# A helical minibinder against a Nocardioides LysR regulator

The surface we set out from lay on a LysR family transcriptional regulator from Nocardioides. It was mostly helical, with a nonpolar patch, charged side chains around it and a short loop to one side. An 85-residue minibinder covered it.

The target: MTPPLTGARLSVSLAEIAAFIALVEHGGFTVAARELHLSQPGFSGRISRLERALGVRLVDRGVRRLTLTAEGRAFLPRARQIIESYAAGASVANG

The starting binder: SEAEMFLKDYENAKKDIAKAIDDANKIAKKLSPKNGKKASKIIDFATEKIKEAAKEPDPEKAHDLISVKWFFAKRQLDKIIEDDQ

The predicted pose of the binder on its target:
């Protein structure tokens, strides 16, 4: 599926998708950044790059607890599909 | 500067991931023979890809590559460890 031409960018990287998944799975920026071996500003930058590429906000930063926007909740199953598809391909290459 | 931040993040990530790989290898040796071999193949493949990624001259791109390769390897390893009891 091709992203809309009206988006901020035409591409999303696996690093950006992995950051979003880590954020959701760990429930916070600090722990997720550590999991990906990033400083917190570096991690936040990956999330911001993903948001710019998709043209939407995925995370509501105005609250203390991690909260996804409606767009973030809608994107999450797609992000998981991308990770699962890549993992399946990587497993074949390792086999 | 931003360039200095990316380089520092990348150098720290290389150290952290190298330690994580060493730890993963130790765990693989303690698994059942079948699962230990499976885990070692995953670690070896990830190690090779991370070494190839470290040749990337742009530290931001290099960091993205090594973190993605280790992210996926760790997810596979965690499942093997869980299955091994």
């Amino acid at each position: 599926m091709t992203p809309p031409l009206t988006g901020a960018r035409l591409s999303v990287s696996l690093a950006e998708i992995a950051a979003f998944i880590a954020l959701v799975e760990h429930g916070g920026f600090t722990v997720a950044a550590r999991e990906l071996h990033l400083s917190q500003p570096g991690f936040s930058g990956r999330i911001s790059r993903l948001e710019r590429a998709l043209g939407v906000r995925l995370v509501d930063r105005g609250v203390r607890r991690l909260t996804l926007t409606a767009e973030g909740r809608a994107f999450l199953p797609r992000a998981r599909q991308i990770i699962e598809s890549y993992a399946a391909g990587a497993s074949v290459a390792n086999g | 500067s931003e360039a200095e931040m990316f380089l520092k993040d990348y150098e720290n990530a290389k150290k952290d991931i190298a330690k994580a790989i060493d730890d993963a290898n130790k765990i693989a040796k303690k698994l059942s023979p079948k699962n230990g071999k499976k885990a070692s193949k995953i670690i070896d493949f990830a190690t090779e890809k991370i070494k190839e990624a470290a040749k990337e001259p742009d530290p931001e791109k290099a960091h993205d590559l090594i973190s993605v390769k280790w992210f996926f390897a760790k997810r596979q390893l965690d499942k093997i460890i869980e299955d091994d009891q």

The binder's third helix lay across the target's L14, A15, A18, I83 and Y86, its first helix met the loop from H37 to S39, and its second reached N94. Every structure and outcome here came from computation, and none was confirmed by experiment. Each trial made replacements in the binder and was compared with the baseline, the leading design at that point.

## 1. I42P and E60K

Together, I42P and E60K gave a loss in predicted affinity. E60 had formed a salt bridge with the target's R49, while I42, in the second helix, had no lasting contact. The variant could not be placed reliably. Proline can break a helix and lysine could repel R49, so either might have been responsible.

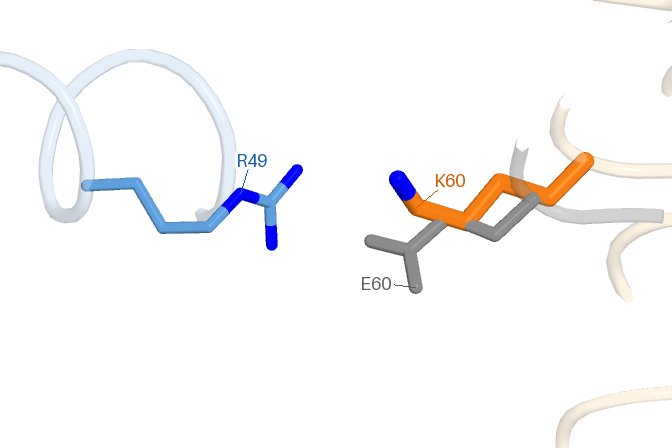
E60K beside the target's R49, with the old side chain gray, the new one orange and the target's residues blue. In every panel, a dashed line is a polar contact in that particular model; the text follows the consensus of the predictions, so the two can differ.

## 2. F45Y

Let's talk about F45Y, which left predicted binding about the same. The phenylalanine in the second helix had rested against the target's N94. Tyrosine kept that contact and added a hydrogen bond to it, perhaps too exposed to water to count for much.

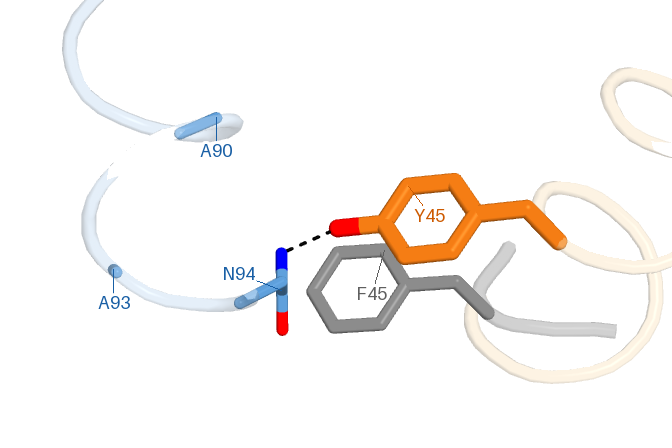
F45Y with the target's A90, A93 and N94.

## 3. K74R

After K74R, the binder was expected to bind as before. Lysine and arginine, both positive, each only grazed the target's E35 from the third helix, so little changed.

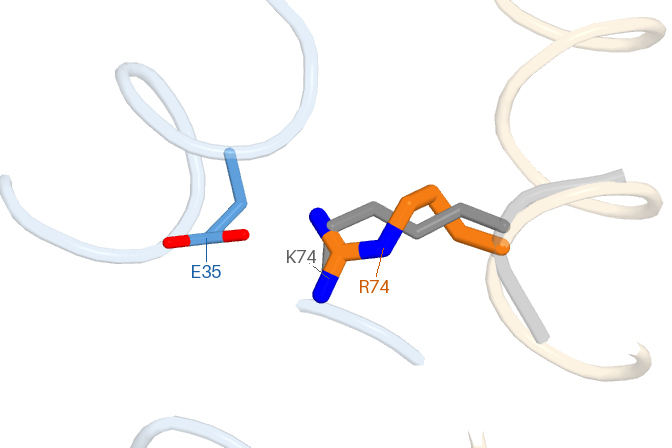
K74R with the target's E35.

## 4. E60Q

For E60Q, predicted affinity stayed about level. The salt bridge to the target's R49 gave way to a faint contact from the neutral glutamine. That bridge appeared dispensable, so its loss alone was unlikely to explain trial 1.

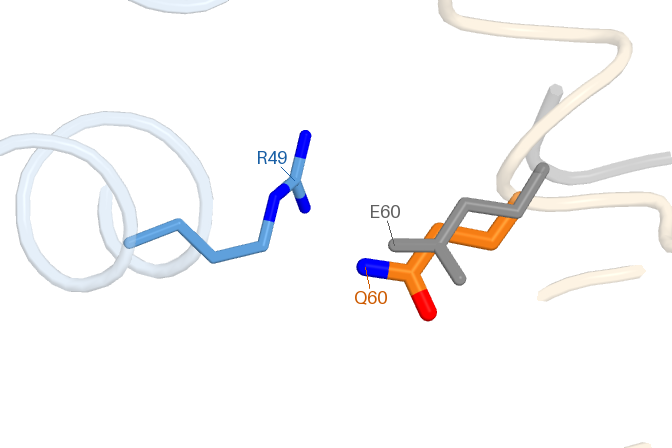
E60Q with the target's R49.

## 5. R75S

Now take R75S, which badly hurt predicted binding. The arginine had reached from the third helix to form a salt bridge with the target's E25. With serine, short and uncharged, no dependable pose emerged, suggesting that this bridge helped anchor the binder.

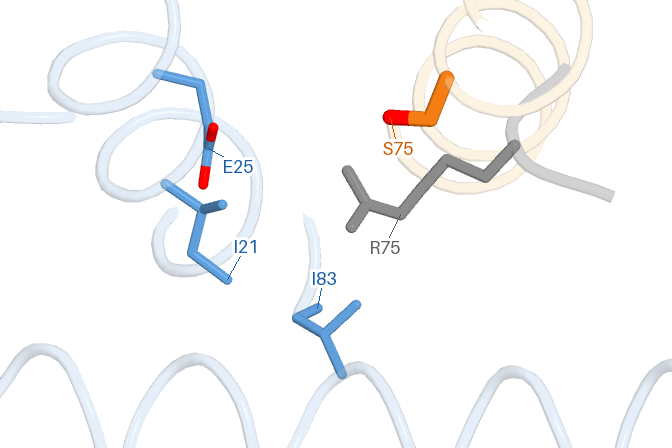
R75S with the target's I21, E25 and I83.

## 6. H63A

With H63A, the binder was predicted to hold on about as before. The histidine had hydrogen-bonded to the backbone of the target's H37 and leaned on L38, whereas alanine just brushed L38 and R46. The binder's A13 gained contact with H37, and its S67 switched its hydrogen bond from the target's R46 to the backbone of L36. These shifts may have compensated.

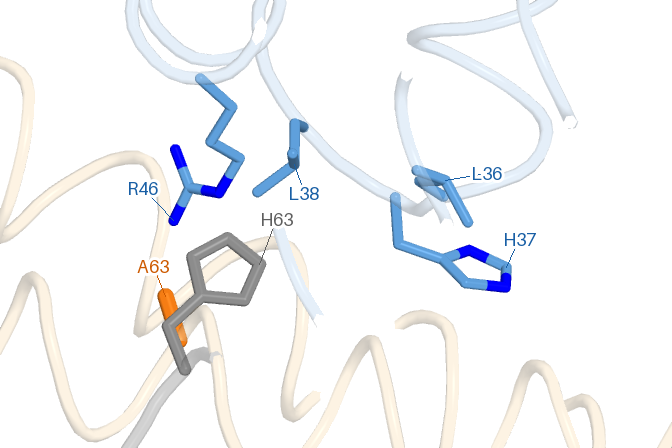
H63A with the target's L36, H37, L38 and R46.

## 7. F71R

The F71R variant showed a large drop in predicted affinity. The ring, in the third helix, had sat against the target's A18 and I83, and with arginine the pose became uncertain. A charge was probably a poor match for those nonpolar neighbours.

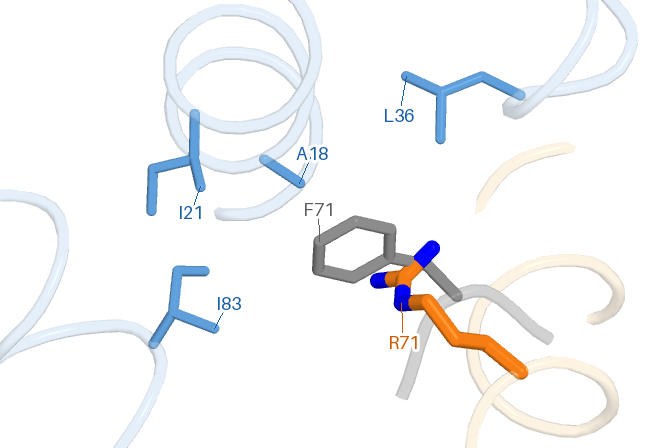
F71R with the target's A18, I21, L36 and I83.

## 8. F72V

Next came F72V, which helped predicted binding. Phenylalanine had touched the target's I83, Y86 and A87, and valine kept only Y86 and A87. Meanwhile, in the binder's first helix, D9 settled against the target's S39, A13 met H37, and D16 hydrogen-bonded to H37. The smaller side chain may have let the whole binder seat better. This became the baseline.

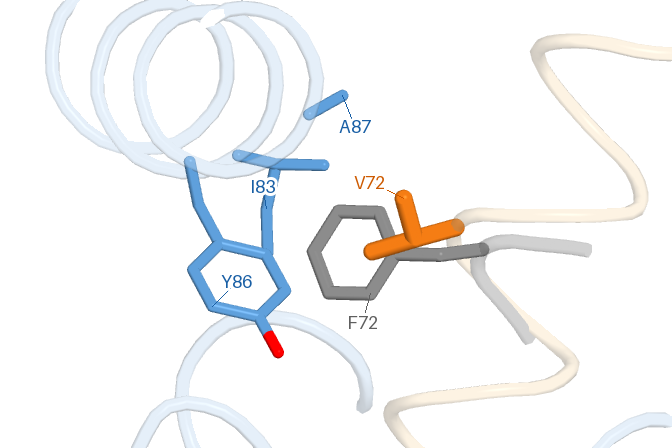
F72V with the target's I83, Y86 and A87.

## 9. I17T

After I17T, binding was predicted to stay much the same. Isoleucine had lain against the target's H37, which threonine hardly reached. The binder's A13 also lost H37, and its D9 lost contact with the target's L38 and a hydrogen bond to the S39 backbone. The contacts did not explain why this cost so little.

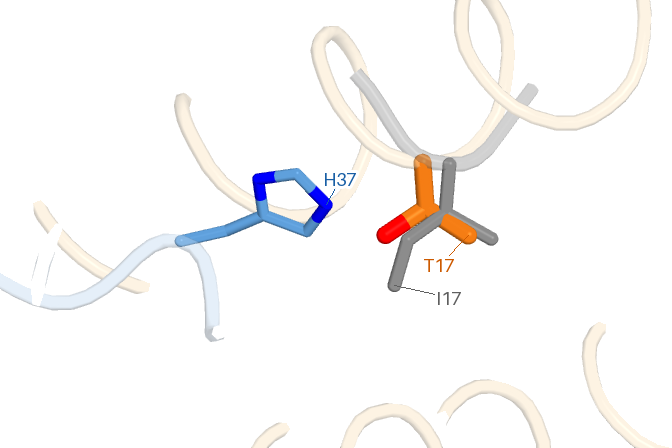
I17T with the target's H37.

## 10. F71L

F71L brought a steep fall in predicted affinity. In this baseline, the ring nestled against the target's A18, I21 and I83. Leucine was nonpolar too, yet gave no trustworthy pose. Taken with the arginine result, this suggested that the site needed the size and flat shape of the ring.

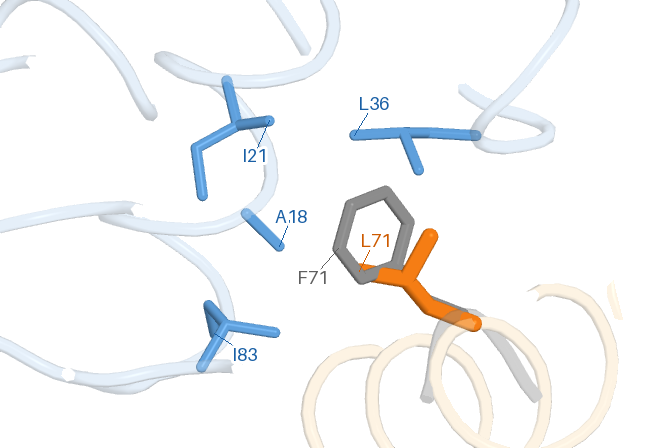
F71L with the target's A18, I21, L36 and I83.

## 11. A13S and F71M

Consider A13S with F71M, a pair that greatly weakened predicted binding. A13 had touched the target's H37, and F71 its A18, I21 and I83. The variant had no reliable placement. Losing the ring again fitted the earlier results, although the serine's share could not be separated.

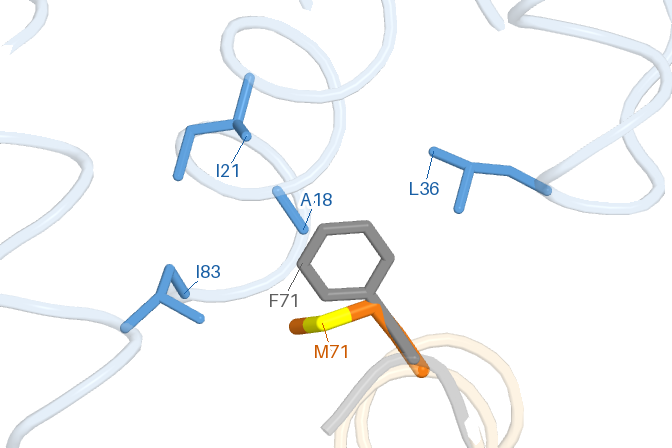
F71M with the target's A18, I21, L36 and I83.

## 12. R75Y

After R75Y, the binder was predicted to bind more loosely. Arginine had paired with the target's E25, despite lying near the like charge of R80. Tyrosine removed both interactions and left the pose unresolved. Since neither a small nor a bulky neutral residue had served, the positive charge seemed to matter.

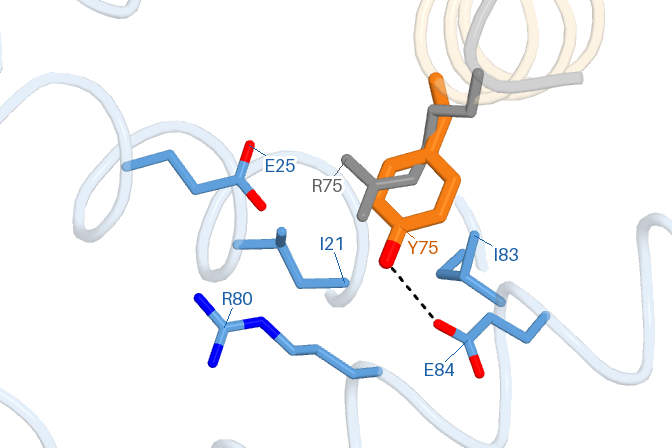
R75Y with the target's I21, E25, R80, I83 and E84.

## 13. D64T

For D64T, the predicted loss of affinity was large. The aspartate in the third helix had sat against the target's A15 and formed a salt bridge with R46. Threonine yielded no convincing pose, plausibly because it lacked the charge, though its branched shape might also have fitted poorly.

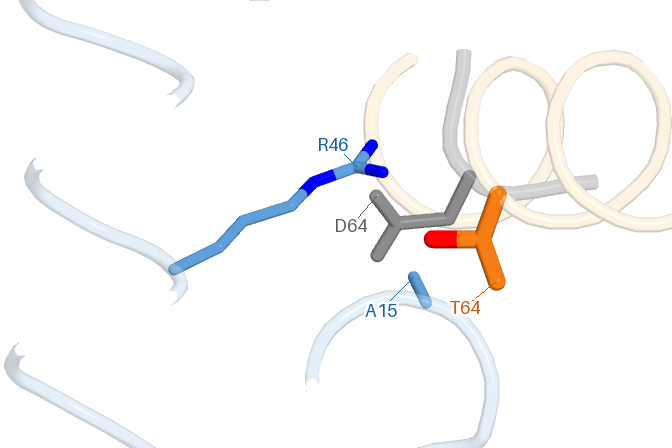
D64T with the target's A15 and R46.

## 14. S67A

Let's turn to S67A, which improved predicted binding. Serine had hydrogen-bonded to the target's R46, while alanine only skimmed L36. R46 also lost a hydrogen bond from the binder's H63 but gained a salt bridge with its E60. That charged partner may have suited R46 better, and alanine also favors a helix. The baseline now carried F72V and S67A.

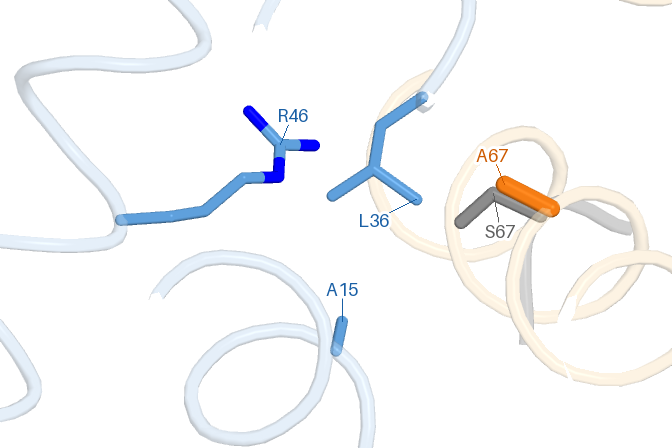
S67A with the target's A15, L36 and R46.

## 15. D16E and K69E

With D16E and K69E, the binder was predicted to bind more tightly. At position 16, the longer glutamate kept the contact with the target's H37 and also hydrogen-bonded to it. At 69, glutamate preserved the lysine's hydrogen bond to the target's Y86 and lay against that residue as well. Either could have supplied the gain, and both joined the baseline.

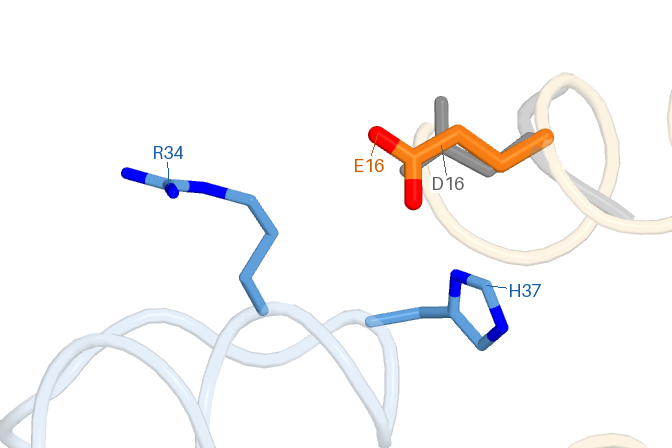
D16E with the target's R34 and H37.

## 16. V68F and Q76V

Combining V68F and Q76V sharply lowered predicted affinity. Valine at 68 had touched the target's L14 and A15, and phenylalanine extended to A18, I83 and Y86 too. At 76, a hydrogen bond to the target's S91 gave way to glancing contact with A87 and S91.

The binder's I42 reached S91, but its H63 lost a hydrogen bond to the target's L36 backbone, and its K74 lost a salt bridge with E35. The ring may have wedged the helix out of position, though neither replacement was tested alone.

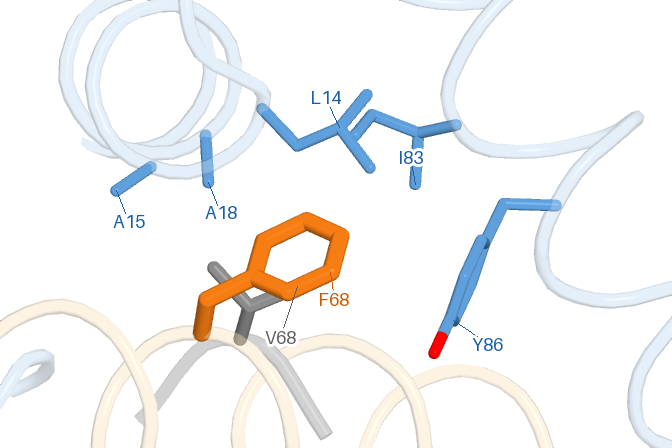
V68F with the target's L14, A15, A18, I83 and Y86.

## 17. D9R

Now for D9R, which hurt predicted binding. Aspartate had touched the target's L38 and hydrogen-bonded to both the side chain and backbone of S39. Arginine still bonded to and touched S39, but lost the backbone bond and L38. The binder's A13 also left the target's H37, E60 lost its bridge to R49, and H63 lost its bond to the L36 backbone. The long, positive side chain seemed to unsettle the fit along the loop.

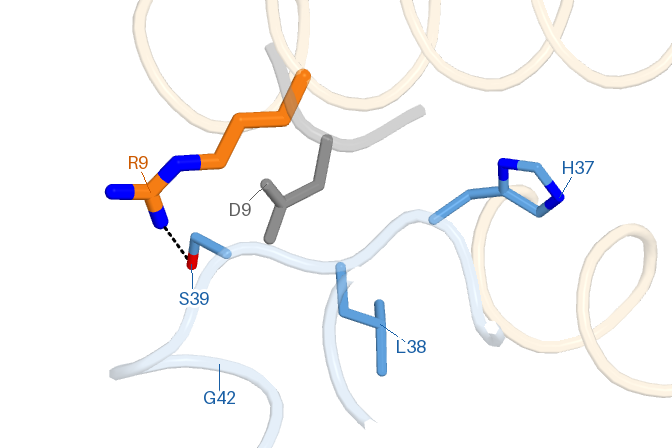
D9R with the target's H37, L38, S39 and G42.

## 18. F45Y and K49Q

After F45Y and K49Q, the binder was expected to bind about as before. Either ring at 45 rested on the target's A90 and N94, and neither residue at binder position 49 kept a hold on the target. The binder's Q76 gained a hydrogen bond to the target's A87 backbone without evident benefit, and the baseline stood.

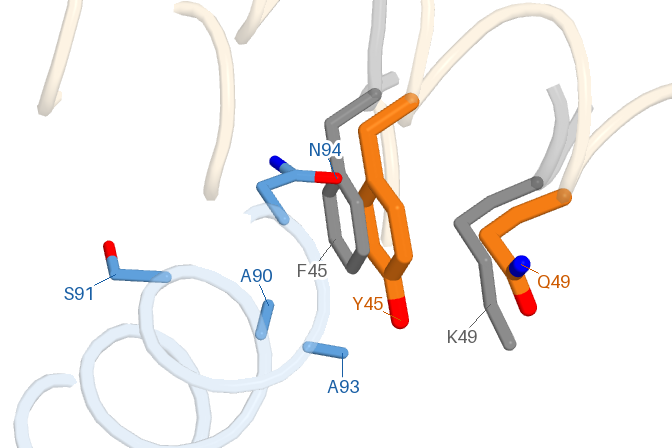
F45Y and K49Q with the target's A90, S91, A93 and N94.

## What this target wanted

The best design carried D16E, S67A, K69E and F72V. Its predicted binding was far better than at the start, and its interface was modelled with confidence.

The final binder: SEAEMFLKDYENAKKEIAKAIDDANKIAKKLSPKNGKKASKIIDFATEKIKEAAKEPDPEKAHDLIAVEWFVAKRQLDKIIEDDQ

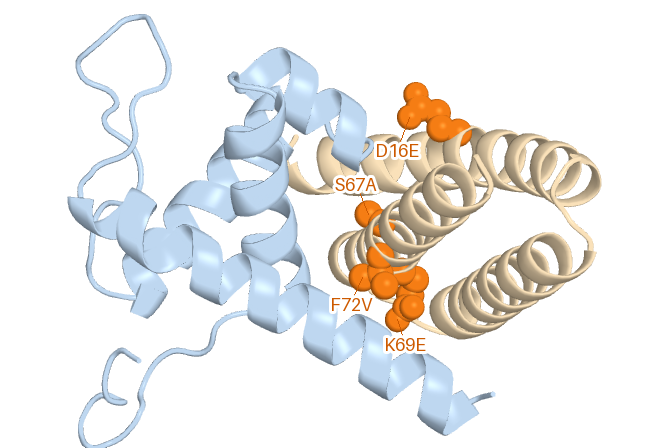
The final complex, with the target pale blue, the binder pale orange and side chains that differ from the start as orange spheres.

The predictions favored a third helix anchored by phenylalanine at 71, against the target's A18, I21, L36 and I83, and by charges on either side: D64 facing the target's R46, and R75 facing its E25. Nearby they preferred small side chains, with alanine at binder position 67 and valine at 72. Along the target's loop, they favored the binder's D9 at S39. Glutamates at 16 and 69, meeting the target's H37 and Y86, helped when introduced together. Binder positions 17, 45, 60, 63 and 74 each tolerated a replacement.

The changes to avoid, by these predictions, were removing the ring at 71, neutralizing 64 or 75, and putting arginine at 9. The pairs I42P with E60K and V68F with Q76V were also disfavored. Extra contacts alone were a poor guide, and this surface seemed to reward a few well-matched anchors with enough room around them to settle.